The target was a putative RelE-like toxin protein from Escherichia coli. The site comprised a helical surface rich in lysine and glutamine and a neighbouring strand near the N-terminus.

Target sequence: MRYQVKFREDALKEWQKLDKAIQQQFAKKLKKCCDNPHIPSAKLRGIKDCYKIKLRASGFRLVYQVIDEQLIIAVVAVGKRERSDVYNLASERMR

Starting antibody Fv: VH: QVQLQESGPGLVKPSQTLSLTCSFSGFSLSNSRYDVGWIRQPSGKGLEWLAYIDYNGNTNYNPSLKSRLTISKDTSKNQVSLKITSVTAADTAVYFCARSFTLAVDYWGQGTLVTVSS VL: DIQMTQSTSSLSASVGDRVTITCRASQRIAFSLAWYQQKPGKAVKLLIYYAFIFMSGVPSRFSGSGSGTDYTLTISSLQQEDFATYFCQQQNSSTGTFGQGTKLEIK

Folding the sequences together gives this model.
């Protein structure tokens, strides 16, 4: 794998709230991102080098930042769409 | 900063009850999303989970030892305790307090040696 | 119950070597695997969970790989501080079973 996945401390706290099944679904998708994390259709506007992962059945969203210089995928935020806007939270954390 | 500190007897005679307490600092048991519990390592052997309490309060015991184990949590003291009844020489081990999420143990105590000997 | 096997109990290597430690589960575990480093006199350290997700502060020379039943921990250029015992652990069932450990020693 070309990229390593790491969590920011605030994102790790959100990850810990997720059911195991949701964590496993995200882990599978994050593993696929490790070979090529630059997915144009997933790129977020207004947040540099950030991308989204959606779990459509459950409504969970994950935002990751690609740090090419260090070959790191940094998870910035994770949450359920209806509870808080994960994208706004990610934007705030990326300032 | 997160710290886990075990407290135990050091030496226990066969057939007695082994009691262990772990004190946590740097996070709260009452407001955390972490599981807490106990792992042991007999001399020259591998690691084995003994018991843990998940963040919802459900207890999980190692099935082979379940009849001898009692785990409890005191959130007001920020402590977790383990009792092992009817100990034998096979219970001689280093005992670790553990904090985990999804079974991954992100903080371990330094371990406390308990020897079961006449 | 899910058994975890580390077929190599001890491995000798030199500083600068590439080292691979293997772990096999008795059934498929869907990347639900953690790696730990244990050194005498120090607290056990979680390196990797979900087979490839890194804890903060873990050097980039460590990598996790595998799928299904077969998983590896690789150190691309061994450093003096990396000599330790390494354990895998399955995170797939509530028993959280550990492997027996692989001790990495100075050659």
């Amino acid at each position: 794998m070309r990229y390593q996945v790491k969590f920011r401390e605030d994102a790790l706290k959100e990850w810990q709230k997720l059911d195991k099944a949701i964590q496993q679904q995200f882990a599978k998708k994050l593993k696929k991102c490790c070979d090529n994390p630059h997915i144009p259709s997933a790129k977020l506007r207004g947040i540099k080098d950030c991308y989204k992962i959606k779990l459509r059945a459950s409504g969970f969203r994950l935002v990751y930042q690609v740090i090419d210089e260090q070959l790191i995928i940094a998870v910035v935020a994770v949450g359920k769409r209806e509870r808080s806007d994960v994208y706004n939270l990610a934007s705030e954390r990326m300032r | 900063q997160v710290q886990l500190q075990e407290s135990g007897p050091g030496l226990v005679k066969p057939s007695q009850t082994l009691s262990l307490t772990c004190s946590f600092s740097g996070f709260s048991l009452s407001n955390s999303r972490y599981d807490v519990g106990w792992i042991r390592q007999p001399s020259g052997k591998g690691l084995e989970w003994l018991a843990y309490i998940d963040y919802n309060g459900n207890t999980n015991y190692n099935p082979s030892l379940k009849s001898r184990l009692t785990i409890s949590k005191d959130t007001s003291k920020n402590q977790v305790s383990l009792k092992i009844t009817s100990v034998t020489a096979a219970d001689t081990a280093v005992y670790f307090c553990a904090r985990s999420f999804t079974l991954a143990v992100d903080y371990w105590g330094q371990g406390t040696l308990v020897t079961v000997s006449s | 119950d899910i058994q975890m096997t580390q077929s190599t109990s001890s491995l000798s290597a030199s500083v600068g070597d590439r080292v691979t430690i293997t772990c096999r589960a008795s059934q498929r575990i869907a990347f639900s695997l953690a790696w730990y480093q244990q050194k005498p006199g120090k607290a056990v350290k979680l390196l990797i969970y979900y087979a490839f997700i890194f804890m903060s502060g873990v050097p980039s020379r460590f990598s996790g790989s595998g799928s299904g039943t077969d998983y590896t921990l690789t150190i691309s250029s061994l450093q003096q501080e990396d000599f330790a015992t390494y354990f895998c652990q399955q995170q797939n069932s509530s028993t959280g079973t550990f492997g027996q450990g692989t001790k990495l020693e100075i050659k």

All structures and changes in binding described here were computed, not measured. Numbering runs sequentially along each chain. Binder residues are marked heavy or light, and unmarked residue numbers are the target's. Each round started from the parent sequence, the best design up to that point.

## Round 1: heavy Y34H

Following heavy Y34H in CDR-H1, predicted binding was essentially unaltered. Histidine kept the hydrogen bond to Q16 but lost tyrosine's packing against it. Nearby, heavy R33 and heavy Y55 gained polar contacts with D19, without net benefit. The parent sequence stayed.

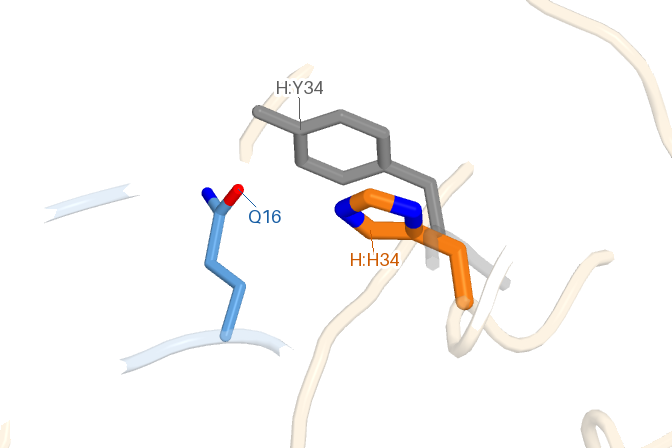
Heavy Y34H beside target Q16, with the old side chain gray, the new one orange and the target blue. Each close-up shows one of several predicted models, with close polar atoms joined by dashes; the text follows the consensus of the predictions, so the two can differ.

## Round 2: light Y50L and F54M

Carrying light Y50L and F54M in CDR-L2, the binder was predicted to bind like the parent sequence. Leucine still touched W15 but gave up tyrosine's contacts with Q23 and A27. Methionine lost K6 but retained Q4 and the backbone pairing with V5, which needs no aromatic ring. Neither substitution was kept.

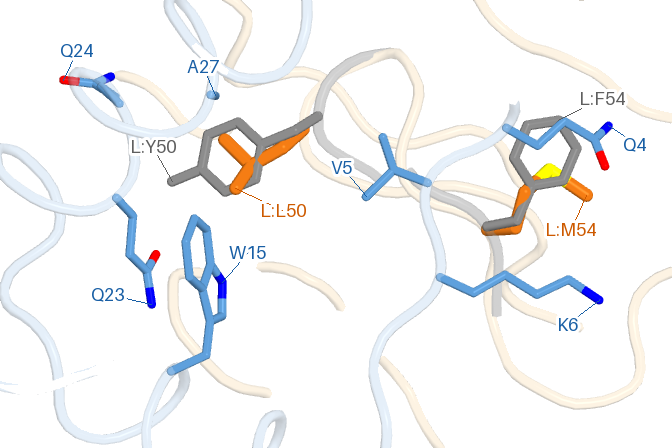
Light Y50L and F54M with target Q4, V5, K6, W15, Q23 and A27.

## Round 3: heavy S100A

Heavy S100A in CDR-H3 was likely a wash for computed binding. Neither serine nor alanine made lasting contact with the target, and the hydroxyl appeared dispensable. The parent sequence was retained.

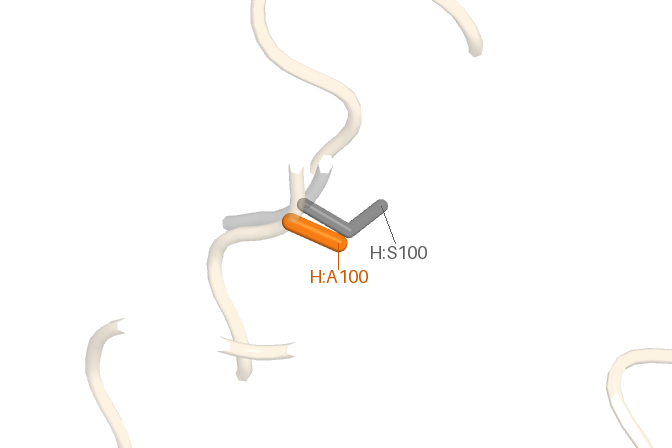
Heavy S100A, with no target residue near enough to draw.

## Round 4: light I29L and F52L

Following light I29L in CDR-L1 and light F52L in CDR-L2, predicted binding was reduced. The smaller light L52 still met V5, L30 and K31 but no longer reached M1, A27 or C34. Light position 29 had no stable target contact with either side chain. This round could not separate the two effects, and the pair was dropped.

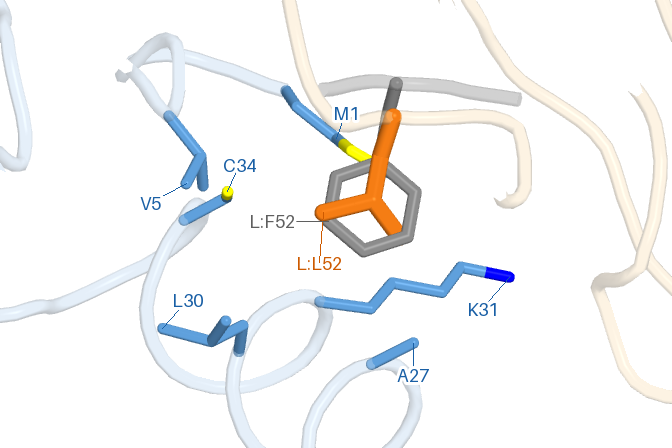
Light F52L with target M1, V5, A27, L30, K31 and C34.

## Round 5: light N92W

Light N92W in CDR-L3 was a predicted setback and was discarded. Tryptophan preserved the backbone hydrogen bond to K20 and lay against Q24, but the bonds from light S32 to Q24 and light S60 to Q4 disappeared. The bulky ring may have disturbed the polar contacts around Q24.

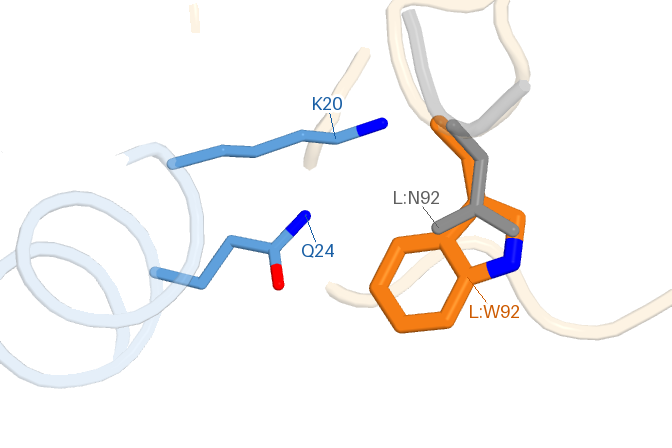
Light N92W with target K20 and Q24.

## Round 6: light F52L and S93G

Carrying light F52L and the CDR-L3 substitution light S93G, the binder was predicted to bind slightly better than the parent sequence. Leucine shed the same contacts as in round 4. Glycine formed a backbone hydrogen bond to K20, which serine had only grazed, and light I53 gained contact with W15. Glycine's flexibility may have helped, though it was not tested alone. Both were carried forward.

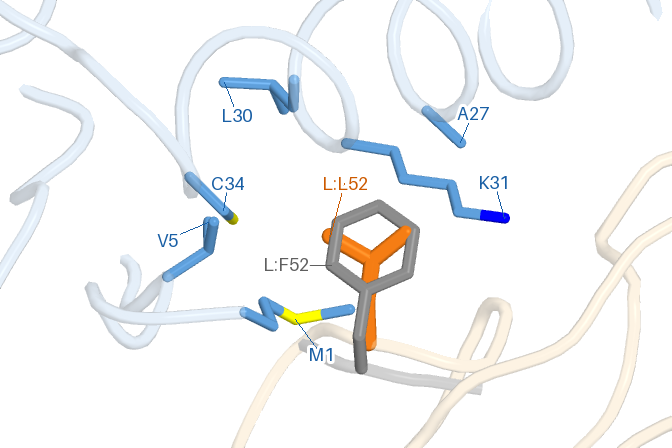
Light F52L among target M1, V5, A27, L30, K31 and C34.

## Round 7: heavy S32G and light F31L

Heavy S32G in CDR-H1 with light F31L in CDR-L1 was a large predicted improvement, and both were kept. Leucine rested against K28 and K31, as phenylalanine had, and added A27, perhaps fitting the helix more closely. Heavy position 32 made no lasting contact before or after, but neighbouring heavy R33 gained a hydrogen bond to the K17 backbone. Either substitution could have contributed.

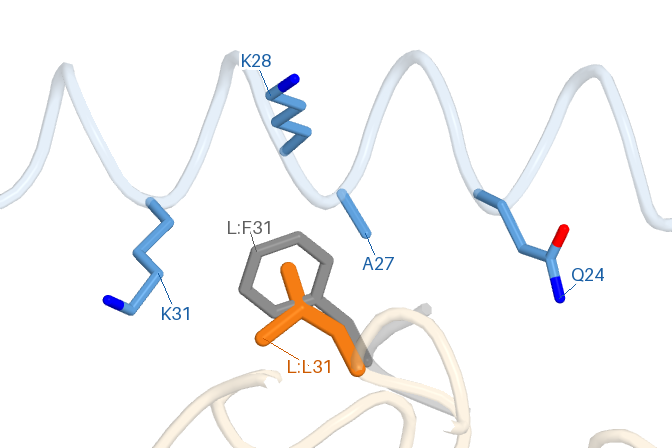
Light F31L with target Q24, A27, K28 and K31.

## Round 8: heavy S30T

Following heavy S30T in CDR-H1, predicted binding was slightly enhanced, and threonine joined the parent sequence. Neither residue engaged the target steadily, so the contacts did not explain the gain.

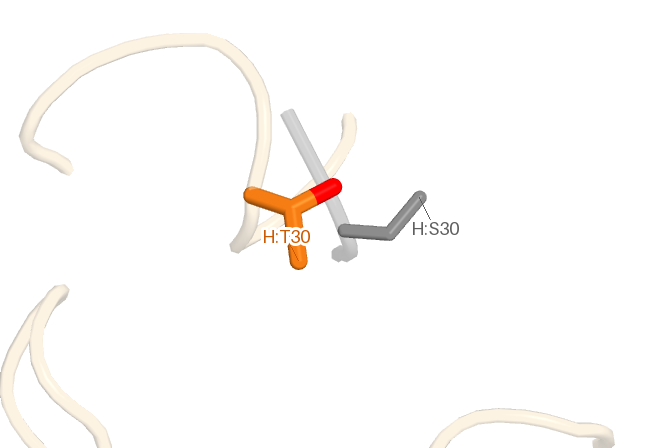
Heavy S30T, with no target residue within drawing range.

## Round 9: heavy R33S and light N92L

Carrying heavy R33S in CDR-H1 and light N92L, the binder was predicted to bind far worse than the parent sequence. Arginine had contacted Q16 and K17 and formed a salt bridge with D19, while asparagine had hydrogen-bonded to Q24 and, through its backbone, K20. The variant could not be placed reliably on the target, leaving its contacts unknown. Losing both side chains' polar interactions was a plausible cause, and the pair was dropped.

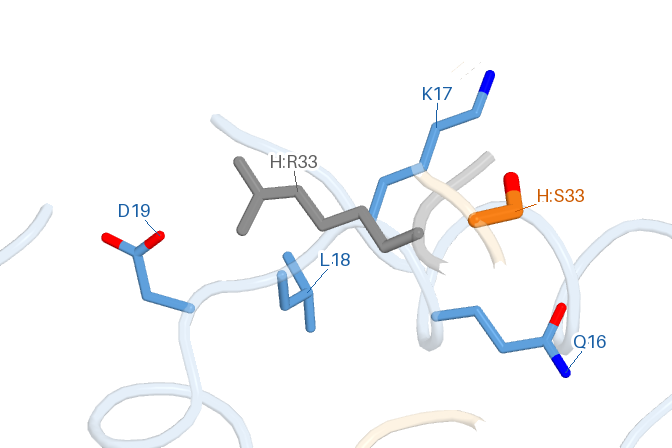
Heavy R33S with target Q16, K17, L18 and D19.

## Round 10: light N92D

Light N92D was likely a wash for predicted binding and was not adopted. Aspartate, similar to asparagine in shape, maintained the hydrogen bonds to K20 and Q24. A small polar residue seemed sufficient here, with no evident benefit from negative charge.

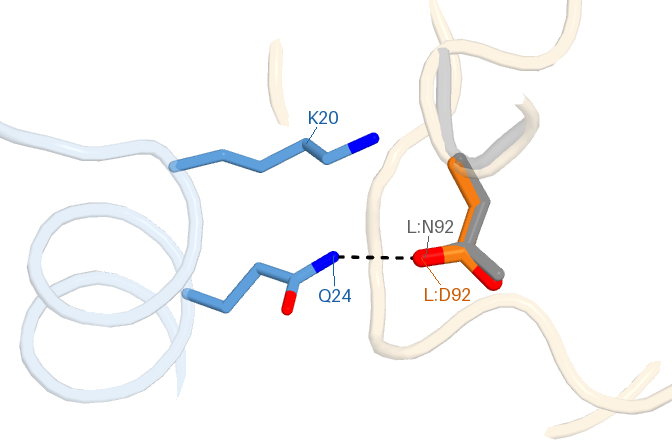
Light N92D with target K20 and Q24.

## Round 11: heavy G57D

Following heavy G57D in CDR-H2, computed binding was slightly reduced, so glycine stayed. Neither residue held a target contact, and the packing gained elsewhere, against Q24 and M1, did not explain the decline.

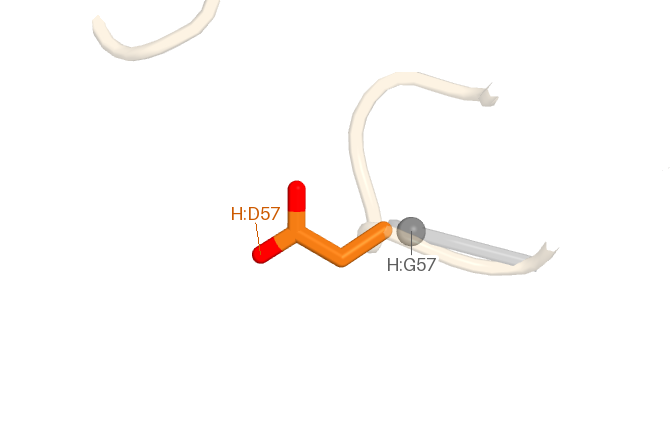
Heavy G57D, with no target residue close enough to show.

## Round 12: heavy R33N and light F54Y

Carrying heavy R33N and light F54Y, the binder was expected to bind like the parent sequence. Asparagine lost the D19 salt bridge but stayed against Q16 and K17, bonding to the backbone of Q16 instead of K17. Tyrosine reproduced phenylalanine's contacts with Q4, V5 and K6. The salt bridge thus appeared dispensable in this pairing. Neither substitution was kept.

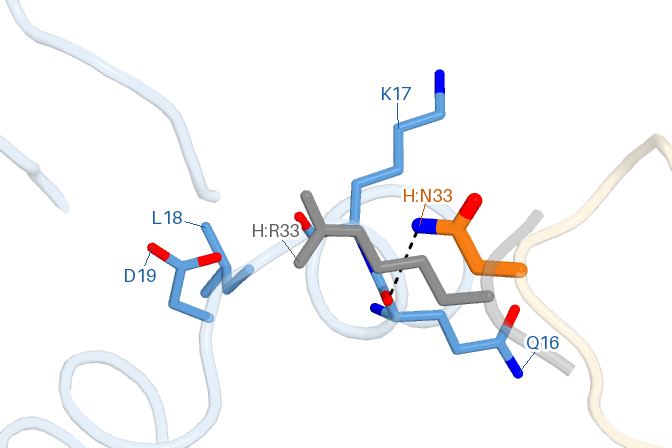
Heavy R33N with target Q16, K17, L18 and D19.

## Round 13: light I53L

Light I53L in CDR-L2 was a predicted setback and was discarded. Leucine touched V5, F7 and W15 just as isoleucine had, but CDR-H1 lost packing against Q16 and K17. The different branching may have altered how the binder sat on this hydrophobic patch.

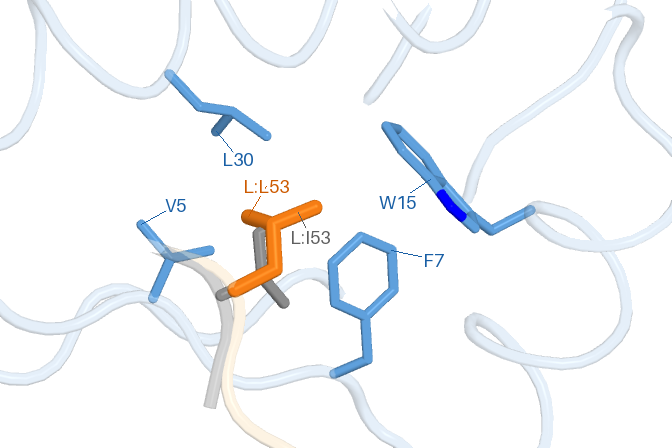
Light I53L with target V5, F7, W15 and L30.

## Round 14: heavy Y55N

Following heavy Y55N in CDR-H2, predicted binding was enhanced, and the substitution was carried forward. Tyrosine had made no lasting contact, and asparagine only brushed Q16. However, heavy R33 exchanged its D19 salt bridge and K17 backbone bond for packing against K13 and a hydrogen bond to Q16. The smaller residue may have helped indirectly by letting that arginine resettle.

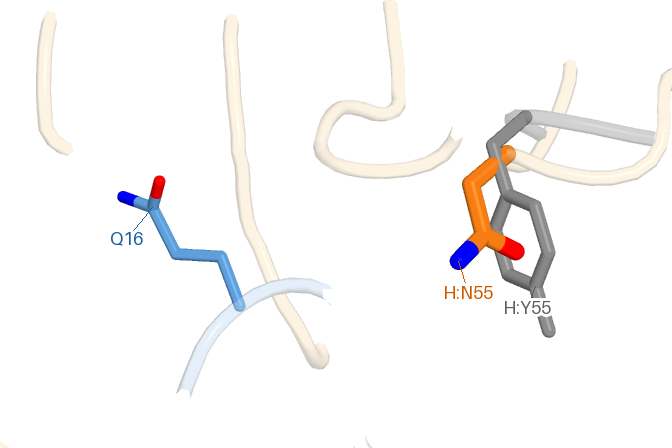
Heavy Y55N with target Q16.

## Round 15: heavy R33Q

Carrying heavy R33Q, the binder was predicted to bind worse than the parent sequence. Glutamine remained against Q16 and K17 and bonded to the K13 backbone, but lost arginine's K13 packing and Q16 hydrogen bond. Packing against Q23 and W15 also thinned elsewhere. Arginine was retained, its longer reach probably suiting this parent sequence.

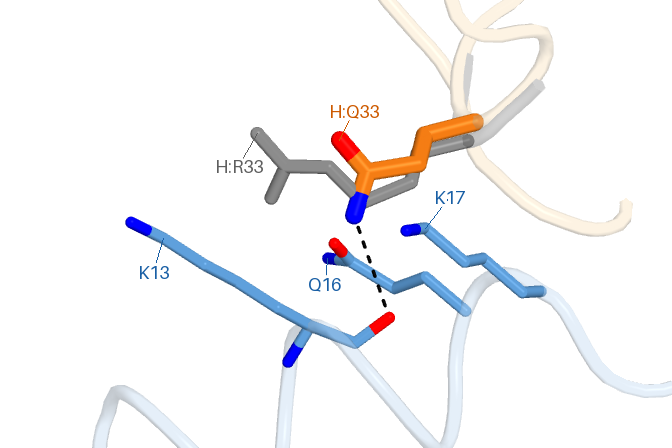
Heavy R33Q with target K13, Q16 and K17.

## Round 16: heavy T102Q

Heavy T102Q in CDR-H3 was likely a setback for computed binding and was dropped. Threonine had nestled against K20 and Q23 and hydrogen-bonded to the latter. Glutamine replaced these contacts with a bond to the L18 backbone, suggesting that it was too long for the same niche.

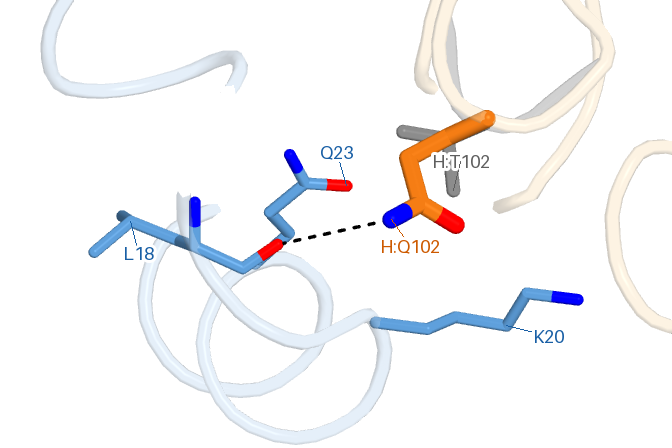
Heavy T102Q with target L18, K20 and Q23.

## Round 17: heavy N31T

Following heavy N31T in CDR-H1, predicted binding was about the same. Both residues merely skimmed K17, consistent with a peripheral position. The parent sequence stayed.

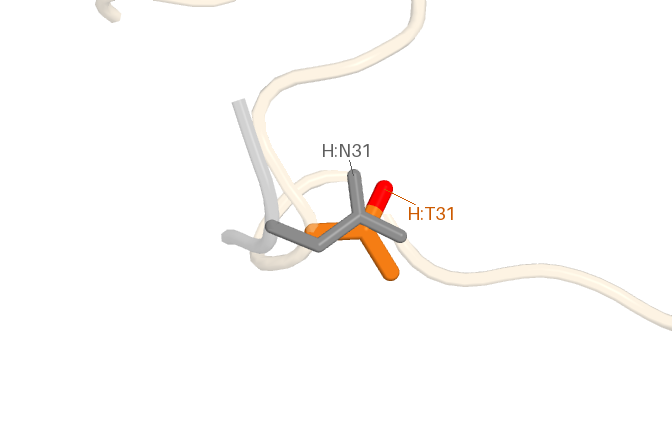
Heavy N31T, with no target residue near enough to draw.

## Round 18: light I53L

Carrying light I53L, now alongside heavy N55, the binder was predicted to bind far worse than the parent sequence. Leucine again met V5, F7 and W15, but light L52 lost V5 and light Q91 lost its backbone bond to K20. As in round 13, a local change of shape seemed to unsettle other contacts. Isoleucine was retained.

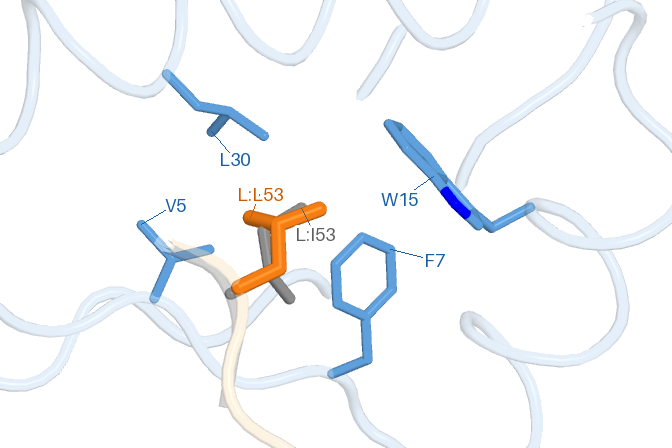
Light I53L beside target V5, F7, W15 and L30.

## The best design

The round 14 variant ranked highest, with a confidently modelled interface and far better predicted binding than the start. It carried heavy S30T, S32G and Y55N, and light F31L, F52L and S93G.

Final sequence: VH: QVQLQESGPGLVKPSQTLSLTCSFSGFSLTNGRYDVGWIRQPSGKGLEWLAYIDNNGNTNYNPSLKSRLTISKDTSKNQVSLKITSVTAADTAVYFCARSFTLAVDYWGQGTLVTVSS VL: DIQMTQSTSSLSASVGDRVTITCRASQRIALSLAWYQQKPGKAVKLLIYYALIFMSGVPSRFSGSGSGTDYTLTISSLQQEDFATYFCQQQNGSTGTFGQGTKLEIK

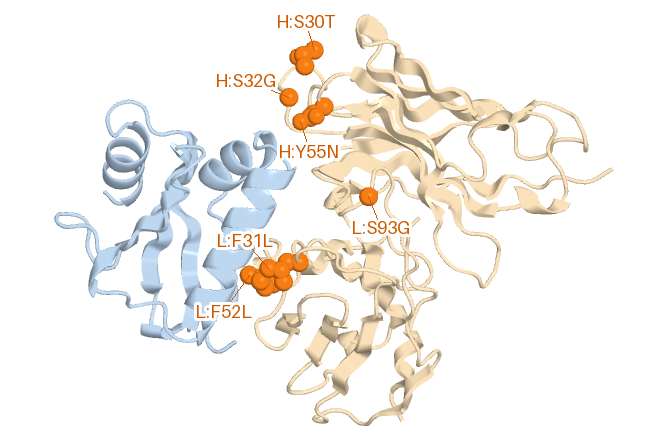
The final complex, with the target pale blue, the binder pale orange and side chains that differ from the start as orange spheres.

## What this target wants

On the light chain, the predictions favored isoleucine at position 53 against V5, F7 and W15. Light position 54 paired with the V5 backbone whether it held phenylalanine, methionine or tyrosine. Leucine at light 31, against A27, K28 and K31, and glycine at light 93, beside K20, belonged to favored pairs, though neither was isolated. Light 92 suited a small polar partner for Q24, either asparagine or aspartate.

On the heavy chain, the predictions favored compact, polar threonine at 102 against K20 and Q23, and arginine at 33 along K13, Q16 and K17, with asparagine rather than tyrosine at heavy 55.

The predictions argued against leucine at light 53, tryptophan at light 92, glutamine at heavy 33 or 102, the combination of heavy R33S with light N92L and, more mildly, aspartate at heavy 57.